# Antibody Fv variants against an eL8/eL30/eS12/Gadd45 domain protein

The binder covers a surface of the target where an acidic loop lies beside a largely hydrophobic patch of strand and helix residues, and it reaches toward both ends of the target chain. The target is a ribosomal protein eL8/eL30/eS12/Gadd45 domain-containing protein from Eubacteriales. The binder is an antibody Fv, with heavy (HC) and light (LC) chains each numbered sequentially. All structures and changes in binding come from computation, not measurement.

Target sequence: MKDKVFNYLGLAARGRLIVNGYNTCIFMAGKGKIKLIIMAEDLSENSAKKMIKLAKSRNIPYRVYGDKESLSHITGRTDSGIFGITDENITKVILEEIDHKKS

Starting sequence: VH: EVQLVQSGAEVKKPGASVKVSCKASGYAFLKARMHWVRQAPGQGLEWIGGIYTFSGKAFYRRKFQGRVTMTADTSTSTVYMELSSLRSEDTAVYYCARSQWGLRKAIDYWGQGTLVTVSS VL: DVQVTQSPSSLSASVGDRVTITCRSSQSVDKDDAFVSLSWYLHKPGKAPQLLIYEISNRASGVPDRFSGSGSGTDFTLTISSLQPEDFATYYCQQGTKNSSTFGQGTKVEIK

The two are predicted to dock like this:
């Protein structure tokens, strides 16, 4: 599938610059290591609400992009709807690509 | 150019089923959610449900649970909606409509509509 | 299920008038909730609906600047600053939530 956001997510996964899952993202966010949270469109309502609350409280940018299956496919992670990007540079290019549609 | 081309009008008897197709072109089919919306004569727009085209997972308005099935065929870029146990109240124009990743649930392109008439 | 109620159900207006349509939702629309949205559509008989406003206040591509959206919480407004002949139509608001979408009942704008 041709998609620039997904290309950067795949790069982050290969470079070990991505973590996945609600509990891992909470833990890493507590250490100040999460620079961007990506949530799947089909993430459970409870998980989404909790993750947004965490992201807002820690001033971590967050976006909704893709679905669980597509994100799992490109990242090679099992059935996950929440991803934490730990790299500033990859975060910057992902945000520019997602937000470009709104400009 | 984005196009959503729907199958032709249908006339059905009460109790039958109808299956409407929606063939998509001009965009990345797997990067979108497809919705089905209907309008009965003299009524407003009514959302029926939607499907994530990558996973094939569908979500239906509670009113239609048990009577509607939505599927996607990625090889032909086509979404289907099947509505069973038809009643006269199901007479409507049925639209497929897309929303893309990154635009939340905004529906930016619509099919031409398919008239389904249910009469005895 | 989210319920969405428009007001008025119909109105009569003249070319050049300022038209205001309101939309009330049973569930709050939080701008910071990336899963929730509110949109406005124009629909003419025999044609497919057309997106006017997405995410409360953003005009869709090609939509004239006489159309504007505003609001917060549960109350939202579509404003047409100076009604044109092509604007006589039925208008719908739509609230999307994570796994559902709901249209208002519509507001028919008729020539006076």
């Amino acid at each position: 599938m041709k998609d620039k956001v997904f290309n950067y997510l795949g790069l982050a996964a290969r470079g070990r610059l991505i973590v996945n899952g609600y509990n891992t993202c909470i833990f890493m966010a507590g250490k100040g290591k999460i620079k961007l949270i990506i949530m799947a469109e089909d993430l459970s309502e409870n998980s989404a609400k909790k993750m947004i609350k965490l992201a807002k409280s820690r001033n971590i940018p967050y976006r909704v992009y893709g679905d669980k299956e597509s994100l799992s496919h490109i990242t090679g992670r099992t059935d996950s709807g929440i991803f934490g990007i730990t790299d500033e540079n990859i975060t910057k290019v992902i945000l520019e690509e997602i937000d470009h549609k709104k400009s | 150019e984005v196009q959503l081309v729907q199958s032709g009008a249908e006339v059905k008897k009460p109790g039958a089923s109808v299956k409407v197709s929606c063939k998509a072109s001009g965009y990345a089919f797997l990067k979108a959610r497809m919705h089905w919306v209907r309008q009965a004569p003299g009524q407003g727009l009514e959302w029926i449900g939607g499907i994530y085209t990558f996973s094939g997972k569908a979500f239906y308005r509670r009113k239609f649970q048990g009577r509607v099935t939505m599927t996607a065929d990625t090889s032909t870029s086509t979404v289907y909606m099947e509505l069973s146990s038809l009643r006269s109240e199901d007479t409507a124009v049925y639209y497929c409509a897309r929303s893309q990743w990154g635009l939340r649930k905004a529906i930016d392109y619509w099919g031409q509509g398919t008239l389904v008439t249910v009469s005895s | 299920d989210v319920q969405v109620t428009q007001s008025p159900s119909s109105l009569s207006a003249s070319v050049g008038d300022r038209v205001t349509i309101t939309c009330r939702s049973s569930q709050s629309v939080d701008k910071d909730d990336a899963f929730v949205s509110l949109s406005w559509y124009l629909h003419k008989p025999g044609k497919a609906p057309q997106l006017l406003i997405y995410e409360i206040s953003n005009r869709a591509s090609g939509v004239p600047d006489r159309f504007s959206g505003s609001g917060s919480g549960t109350d939202f407004t579509l404003t047409i600053s100076s009604l044109q002949p092509e604007d006589f139509a039925t208008y719908y608001c739509q609230q999307g939530t994570k796994n559902s979408s709901t249209f208002g009942q519509g507001t028919k704008v008729e020539i006076k």

In the starting model, HC R33, HC Y52, HC K57 and LC K98 surround the acidic loop at target E41 and D42. LC F35 rests against target M39, E41, A48, I52 and V64. HC W101 covers target M1, F6, Y65, G66 and S70, while HC F54 meets target M1, E69, S70 and H73. Each step is built on and compared with the parent sequence, meaning the highest-ranked design up to that point.

## Step 1

HC Y52→S + HC G102→Y + LC K98→R leaves predicted affinity about the same, and the parent sequence is kept. HC S52 gives up target E41 and D42 for a hydrogen bond to D67. LC R98 retains only one of lysine's three backbone hydrogen bonds, that to target L43. Meanwhile HC Y102 reaches target Y65, I98 and H100, so gains may offset losses.

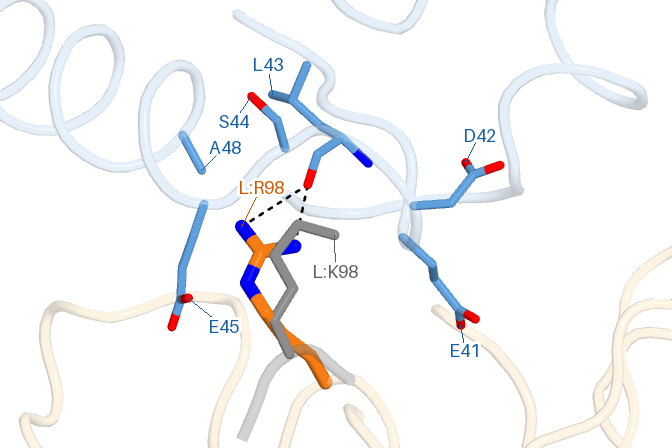
LC K98→R beside target E41 to E45, with the old side chain gray, the new one orange and target residues blue. Only one of the repeated predictions is pictured each time, with dashes for its possible hydrogen bonds; only those that persist from model to model count as bonds in the text.

## Step 2

LC A34→P + LC F35→S + LC K98→R ranks lower than the parent sequence. The variant cannot be placed reliably, so its contacts are unknown. Serine is too small and polar to replace phenylalanine against target M39, I52 and V64, a plausible cause that this combination does not isolate.

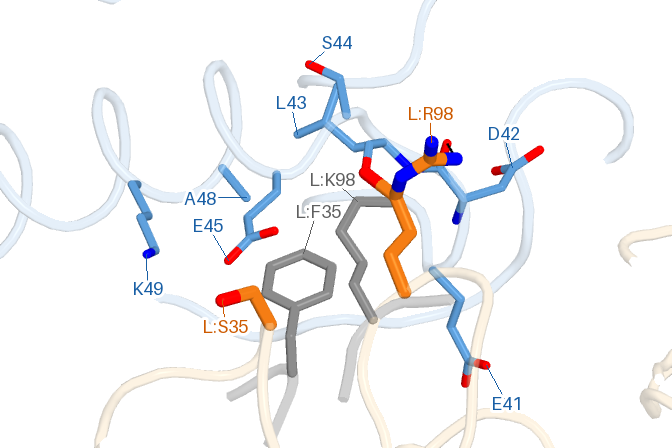
LC K98→R and LC F35→S with target E41 to E45, A48 and K49.

## Step 3

With HC K57→A + HC G102→N + LC A34→V, predicted affinity decreases sharply, and no dependable binding geometry emerges. Alanine cannot keep the salt bridge from HC K57 to target D42. The other substitutions enlarge small residues near target V64 and might crowd it.

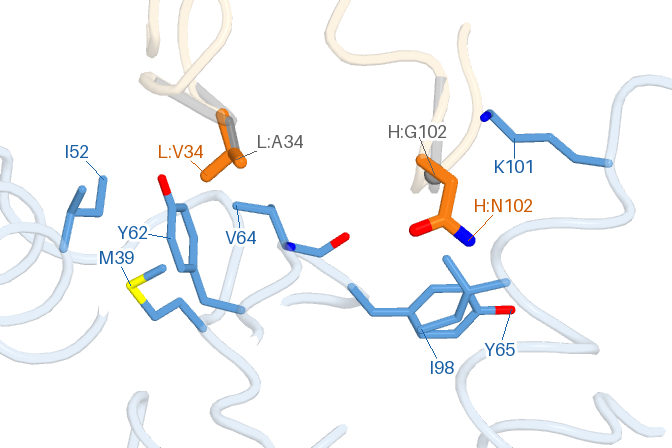
HC G102→N and LC A34→V near target I52, Y62, V64 and Y65.

## Step 4

HC K57→F + HC W101→Y + LC K98→H is expected to be a much weaker binder. Its placement is uncertain, leaving only the old contacts to reason from. Two lysines leave the acidic loop together, which probably costs electrostatic attraction. Any effect of the smaller ring at HC 101 cannot be separated from this.

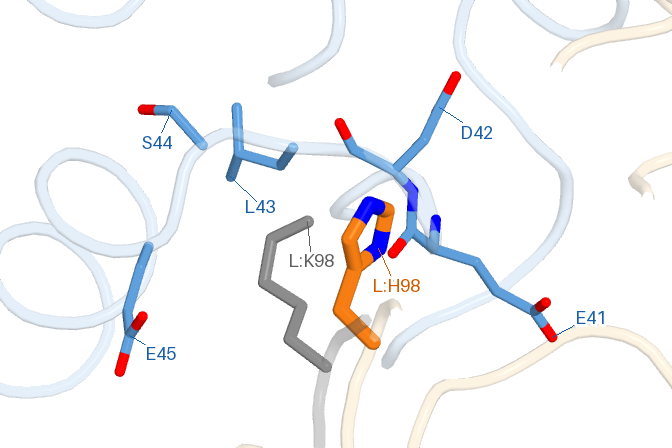
LC K98→H laid onto the parent's pose, beside target E41 to E45.

## Step 5

HC K31→N + HC R33→F + HC K105→G ranks far lower and yields no trustworthy complex. Three positive charges disappear, including the salt-bridge partners of target D3 (HC K31) and E41 (HC R33). HC K105 has no persistent contact in the parent, so the other two are likelier causes.

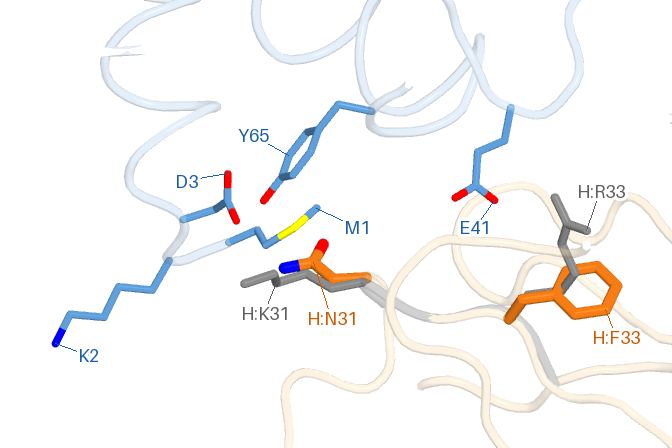
HC K31→N and HC R33→F superimposed on the parent's pose, with target D3, E41 and Y65.

## Step 6

For HC Y52→S + LC F35→S + LC K98→R, predicted affinity decreases greatly and the binding mode is unresolved. Two of these substitutions are tolerated in step 1, which points toward the loss of LC F35 from the hydrophobic patch. However, the possible compensation from HC Y102 is also absent here.

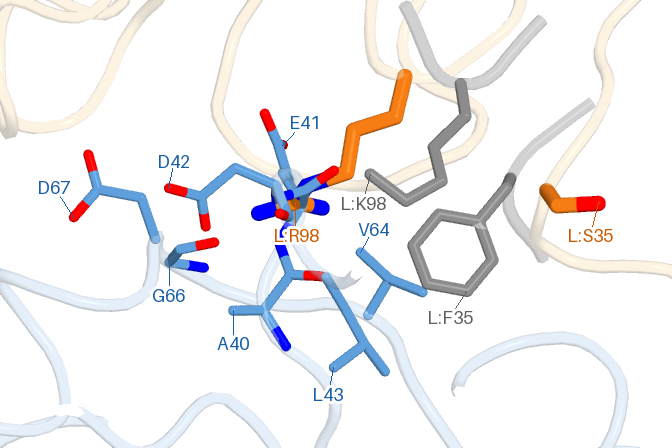
LC K98→R and LC F35→S laid onto the parent's pose, near target E41, D42, L43 and V64.

## Step 7

LC D30→W + LC F35→R + LC E55→Q is expected to be a far weaker binder. The model does not settle on an interface. In the parent's arrangement, arginine would bring a charge against nonpolar target M39, I52 and V64, and glutamine would forfeit the salt bridge to target K102. Bulk at LC 30, near target K56, may also matter.

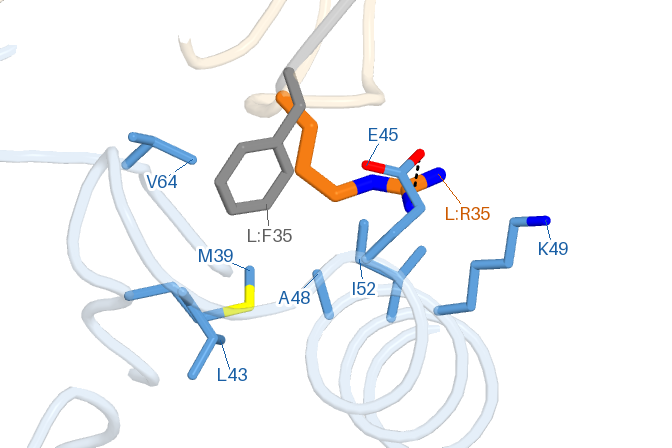
LC F35→R with target M39, A48, I52 and V64.

## Step 8

HC R33→K + HC S55→K + LC K98→L ranks lower, with too uncertain a structure to assign contacts. Leucine's side chain cannot donate the hydrogen bonds that LC K98 makes to the acidic loop's backbone. Lysine keeps the charge at HC 33 but may pair with target E41 less well than arginine does.

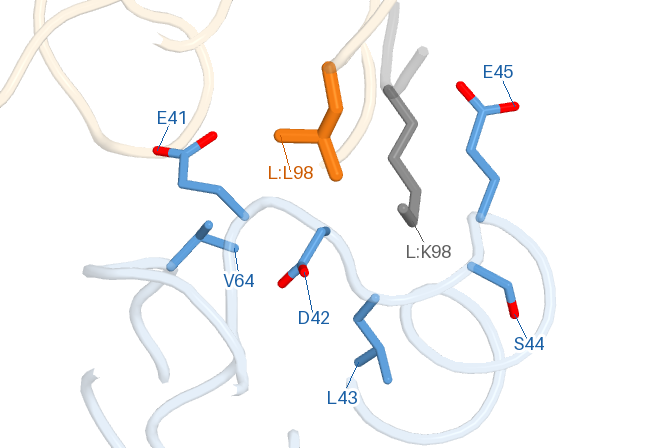
LC K98→L with target E41 to E45 and V64.

## Step 9

With HC A28→D + HC L30→T, predicted affinity increases, and this variant becomes the parent sequence. HC D28 grazes target K2 and D3, while HC T30 gives up leucine's contact with target M1. HC K31 loses its salt bridge to target D3 but now lies against F6, and LC Y54 engages target K102. The benefit may come from these indirect shifts, since the substituted residues' own contacts do not explain it.

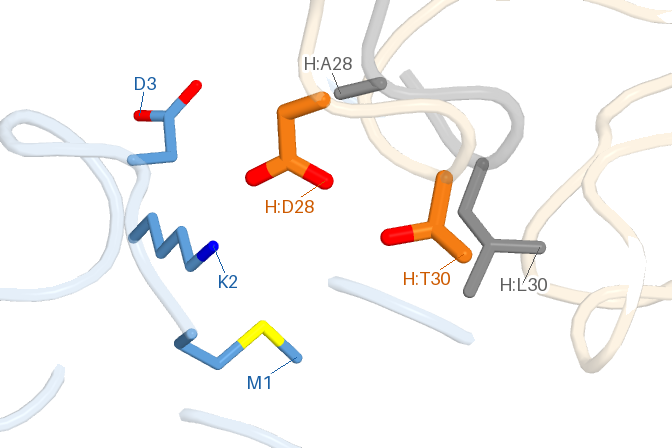
HC A28→D and HC L30→T beside target M1, K2 and D3.

## Step 10

HC Y52→D + HC S55→N + HC W101→T ranks far below the parent sequence and has no well-defined bound position. Aspartate would put a negative charge where tyrosine meets target E41, D42 and D67, probably causing repulsion. Threonine is also unlikely to span the surface that tryptophan covers at target F6, E41, Y65 and G66.

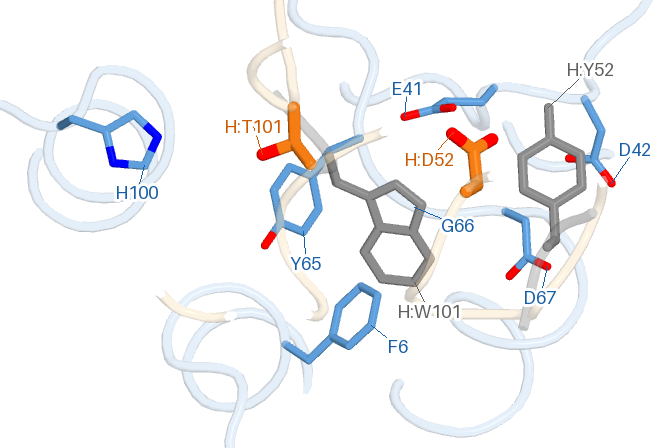
HC W101→T and HC Y52→D with target F6, E41, D42, Y65 and D67.

## Step 11

HC S55→H + HC W101→Y + LC K98→R is expected to be a stronger binder, and all three substitutions are carried forward. HC Y101 preserves tryptophan's contacts with target F6, E41, Y65 and G66 and adds a hydrogen bond to D67. HC H55 also bonds to target D67 while staying against E69. LC R98 keeps the backbone bond to target L43, loses that to D42 and touches E45.

The new bonds to target D67 plausibly supply the gain. Because HC W101→Y also appears in step 4, the loss there more likely reflects the two missing lysines.

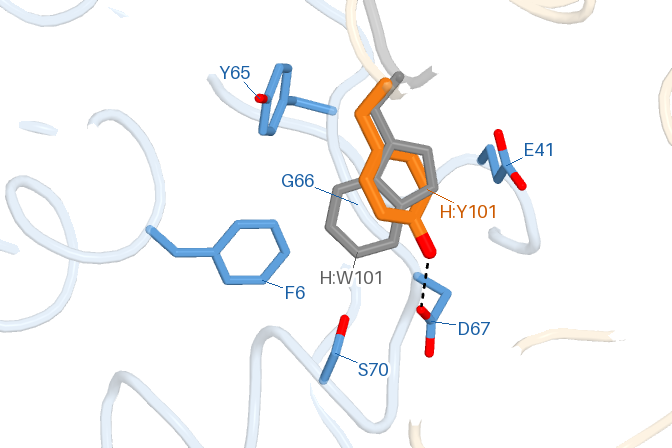
HC W101→Y among target F6, E41, Y65, G66 and D67.

## Step 12

After HC A32→Y + HC Y101→W, predicted affinity decreases steeply. Tryptophan still covers target F6, Y65 and G66, but loses the E41 contact and the hydrogen bond to D67. HC Y32, like the alanine before it, makes no lasting contact, yet its neighbours HC D28 and HC K31 lose interactions with target M1 and F6, respectively. Its bulk may displace CDR-H1, so either substitution could be responsible.

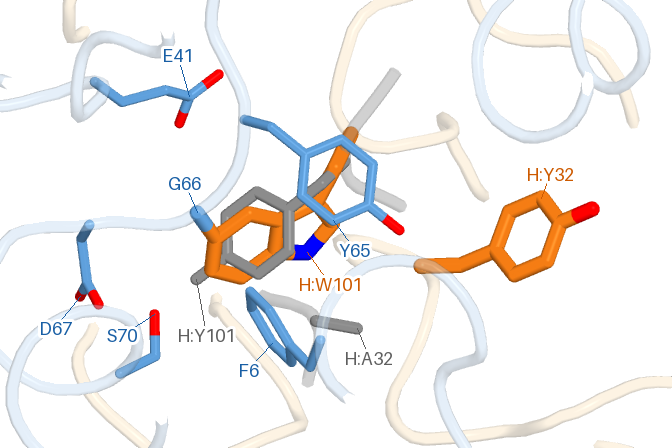
HC Y101→W and HC A32→Y with target F6, Y65, G66 and D67.

## Step 13

HC H55→S + LC A34→P + LC R98→K ranks higher and becomes the parent sequence. Where alanine meets only target V64, LC P34 also reaches I52 and Y62, probably burying more hydrophobic surface. LC K98 bonds to the backbone of target E41 as well as L43, and HC K57 forms a salt bridge with target D42.

HC S55 lacks histidine's bond to target D67, which therefore seems dispensable. Proline's presence here also makes it a less likely cause of the loss in step 2.

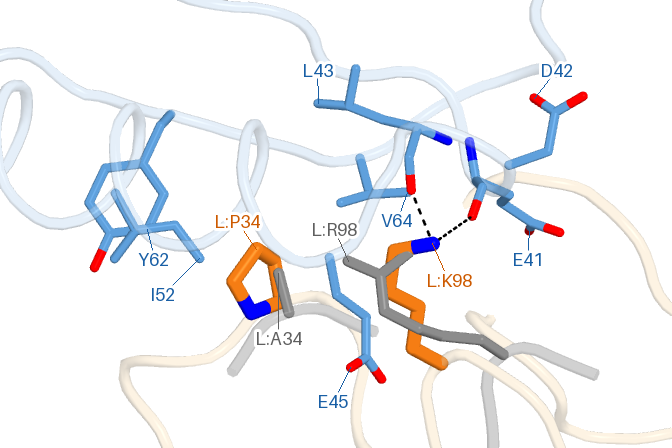
LC R98→K and LC A34→P with target E41, L43, I52, Y62 and V64.

## Step 14

HC Y52→R + HC K105→N + LC N99→R is expected to be a weaker binder. HC R52 replaces tyrosine's hydrogen bond to target E41 with a salt bridge, but the bridge from HC K57 to target D42 disappears. The other two positions lose glancing contacts, and HC R104 comes near the like charge of target K102. These costs may outweigh the new pairing.

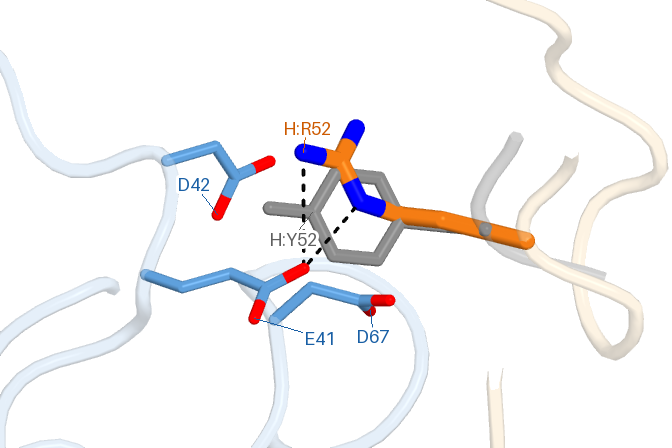
HC Y52→R with target E41, D42 and D67.

## Step 15

With HC F54→V + HC Y101→V, predicted affinity decreases by a wide margin. HC V54 only brushes target S70, whereas phenylalanine covers E69, S70 and H73. HC V101 retains target Y65 alone, losing F6, E41, G66 and the D67 hydrogen bond. Valine is hydrophobic but appears to lack the reach of the rings, although each position's share of the loss is unknown.

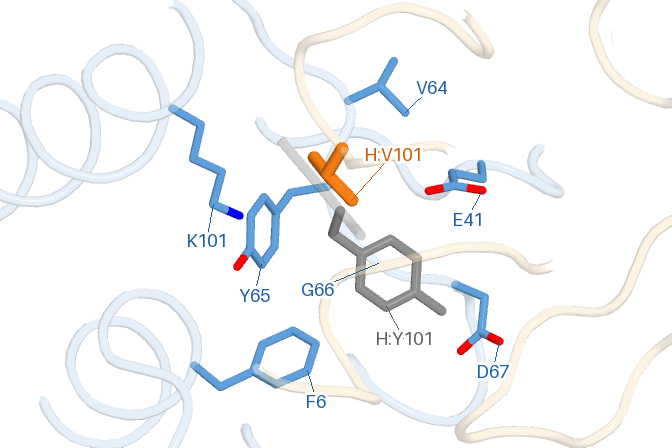
HC Y101→V with target F6, E41, Y65, G66 and D67.

## Step 16

HC D28→N + HC K31→M + LC F35→S ranks much lower. HC N28 remains peripheral, and HC M31 keeps lysine's contacts with target D3 and F6. LC S35, however, leaves the whole patch at target M39, E41, A48, I52 and V64. This is the likeliest cause, consistent with steps 2, 6 and 7.

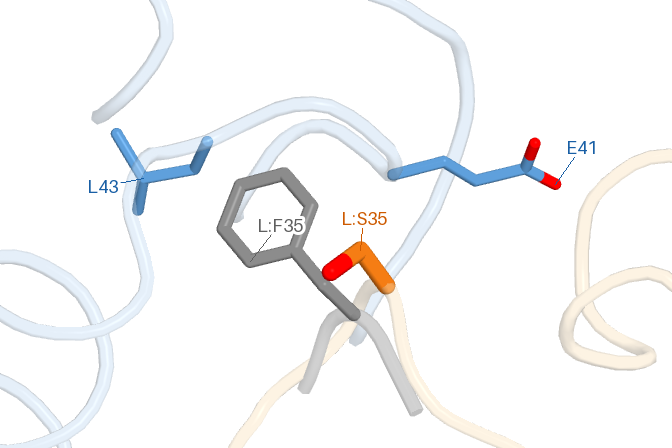
LC F35→S near target E41 and L43, with the parent laid onto the variant's pose.

## Step 17

HC K31→W + LC P34→I ranks about level with the parent sequence, which is retained. HC W31 keeps target D3 and F6 and extends to S70, H73 and I74. LC I34 stays on target V64 but trades I52 and Y62 for M39 and A48. Losses elsewhere, including the HC K57 salt bridge and the HC F54 contact with target S70, may cancel the added coverage.

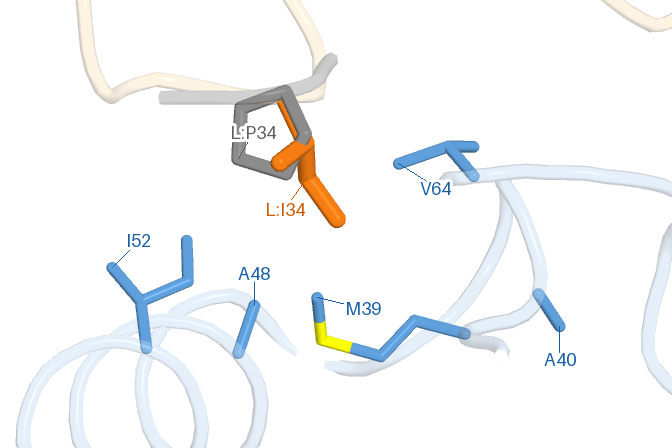
LC P34→I near target M39, A48, I52 and V64, with the parent laid onto the variant's pose.

## Final design and target preferences

The step 13 variant is the best overall. It ranks far higher than the start, and its interface is predicted with confidence. Its net substitutions are HC A28→D + HC L30→T + HC W101→Y + LC A34→P.

Final sequence: VH: EVQLVQSGAEVKKPGASVKVSCKASGYDFTKARMHWVRQAPGQGLEWIGGIYTFSGKAFYRRKFQGRVTMTADTSTSTVYMELSSLRSEDTAVYYCARSQYGLRKAIDYWGQGTLVTVSS VL: DVQVTQSPSSLSASVGDRVTITCRSSQSVDKDDPFVSLSWYLHKPGKAPQLLIYEISNRASGVPDRFSGSGSGTDFTLTISSLQPEDFATYYCQQGTKNSSTFGQGTKVEIK

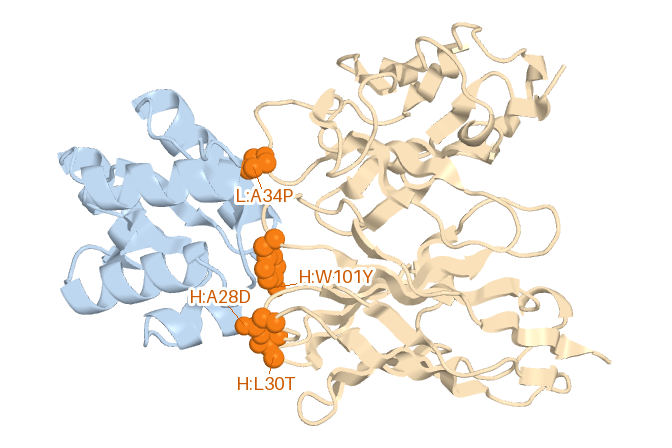
The final complex, with the target pale blue, the binder pale orange and side chains that differ from the start as orange spheres.

The predictions favor aromatic side chains at three sites: LC F35 on the patch around target M39, I52 and V64, HC F54 along target E69, S70 and H73, and HC Y101 over target F6 and Y65, where it also bonds to D67. A nonpolar residue such as proline suits LC 34.

Around target E41 and D42, they favor positive charges and hydrogen-bond donors: HC R33 and HC K57 for salt bridges, HC Y52 for a hydrogen bond, and LC K98 for the loop backbone. LC D32 pairs with target K56 and HC L103 touches target H100, although neither is varied.

The predictions argue against small polar or charged residues at LC 35, short side chains at HC 54 and HC 101, and stripping positive charge from the acidic loop's partners. An acid at HC 52 and bulk at HC 32 are also suspect. Since every step combines substitutions, these preferences are inferences, and the best supported is to keep phenylalanine at LC 35.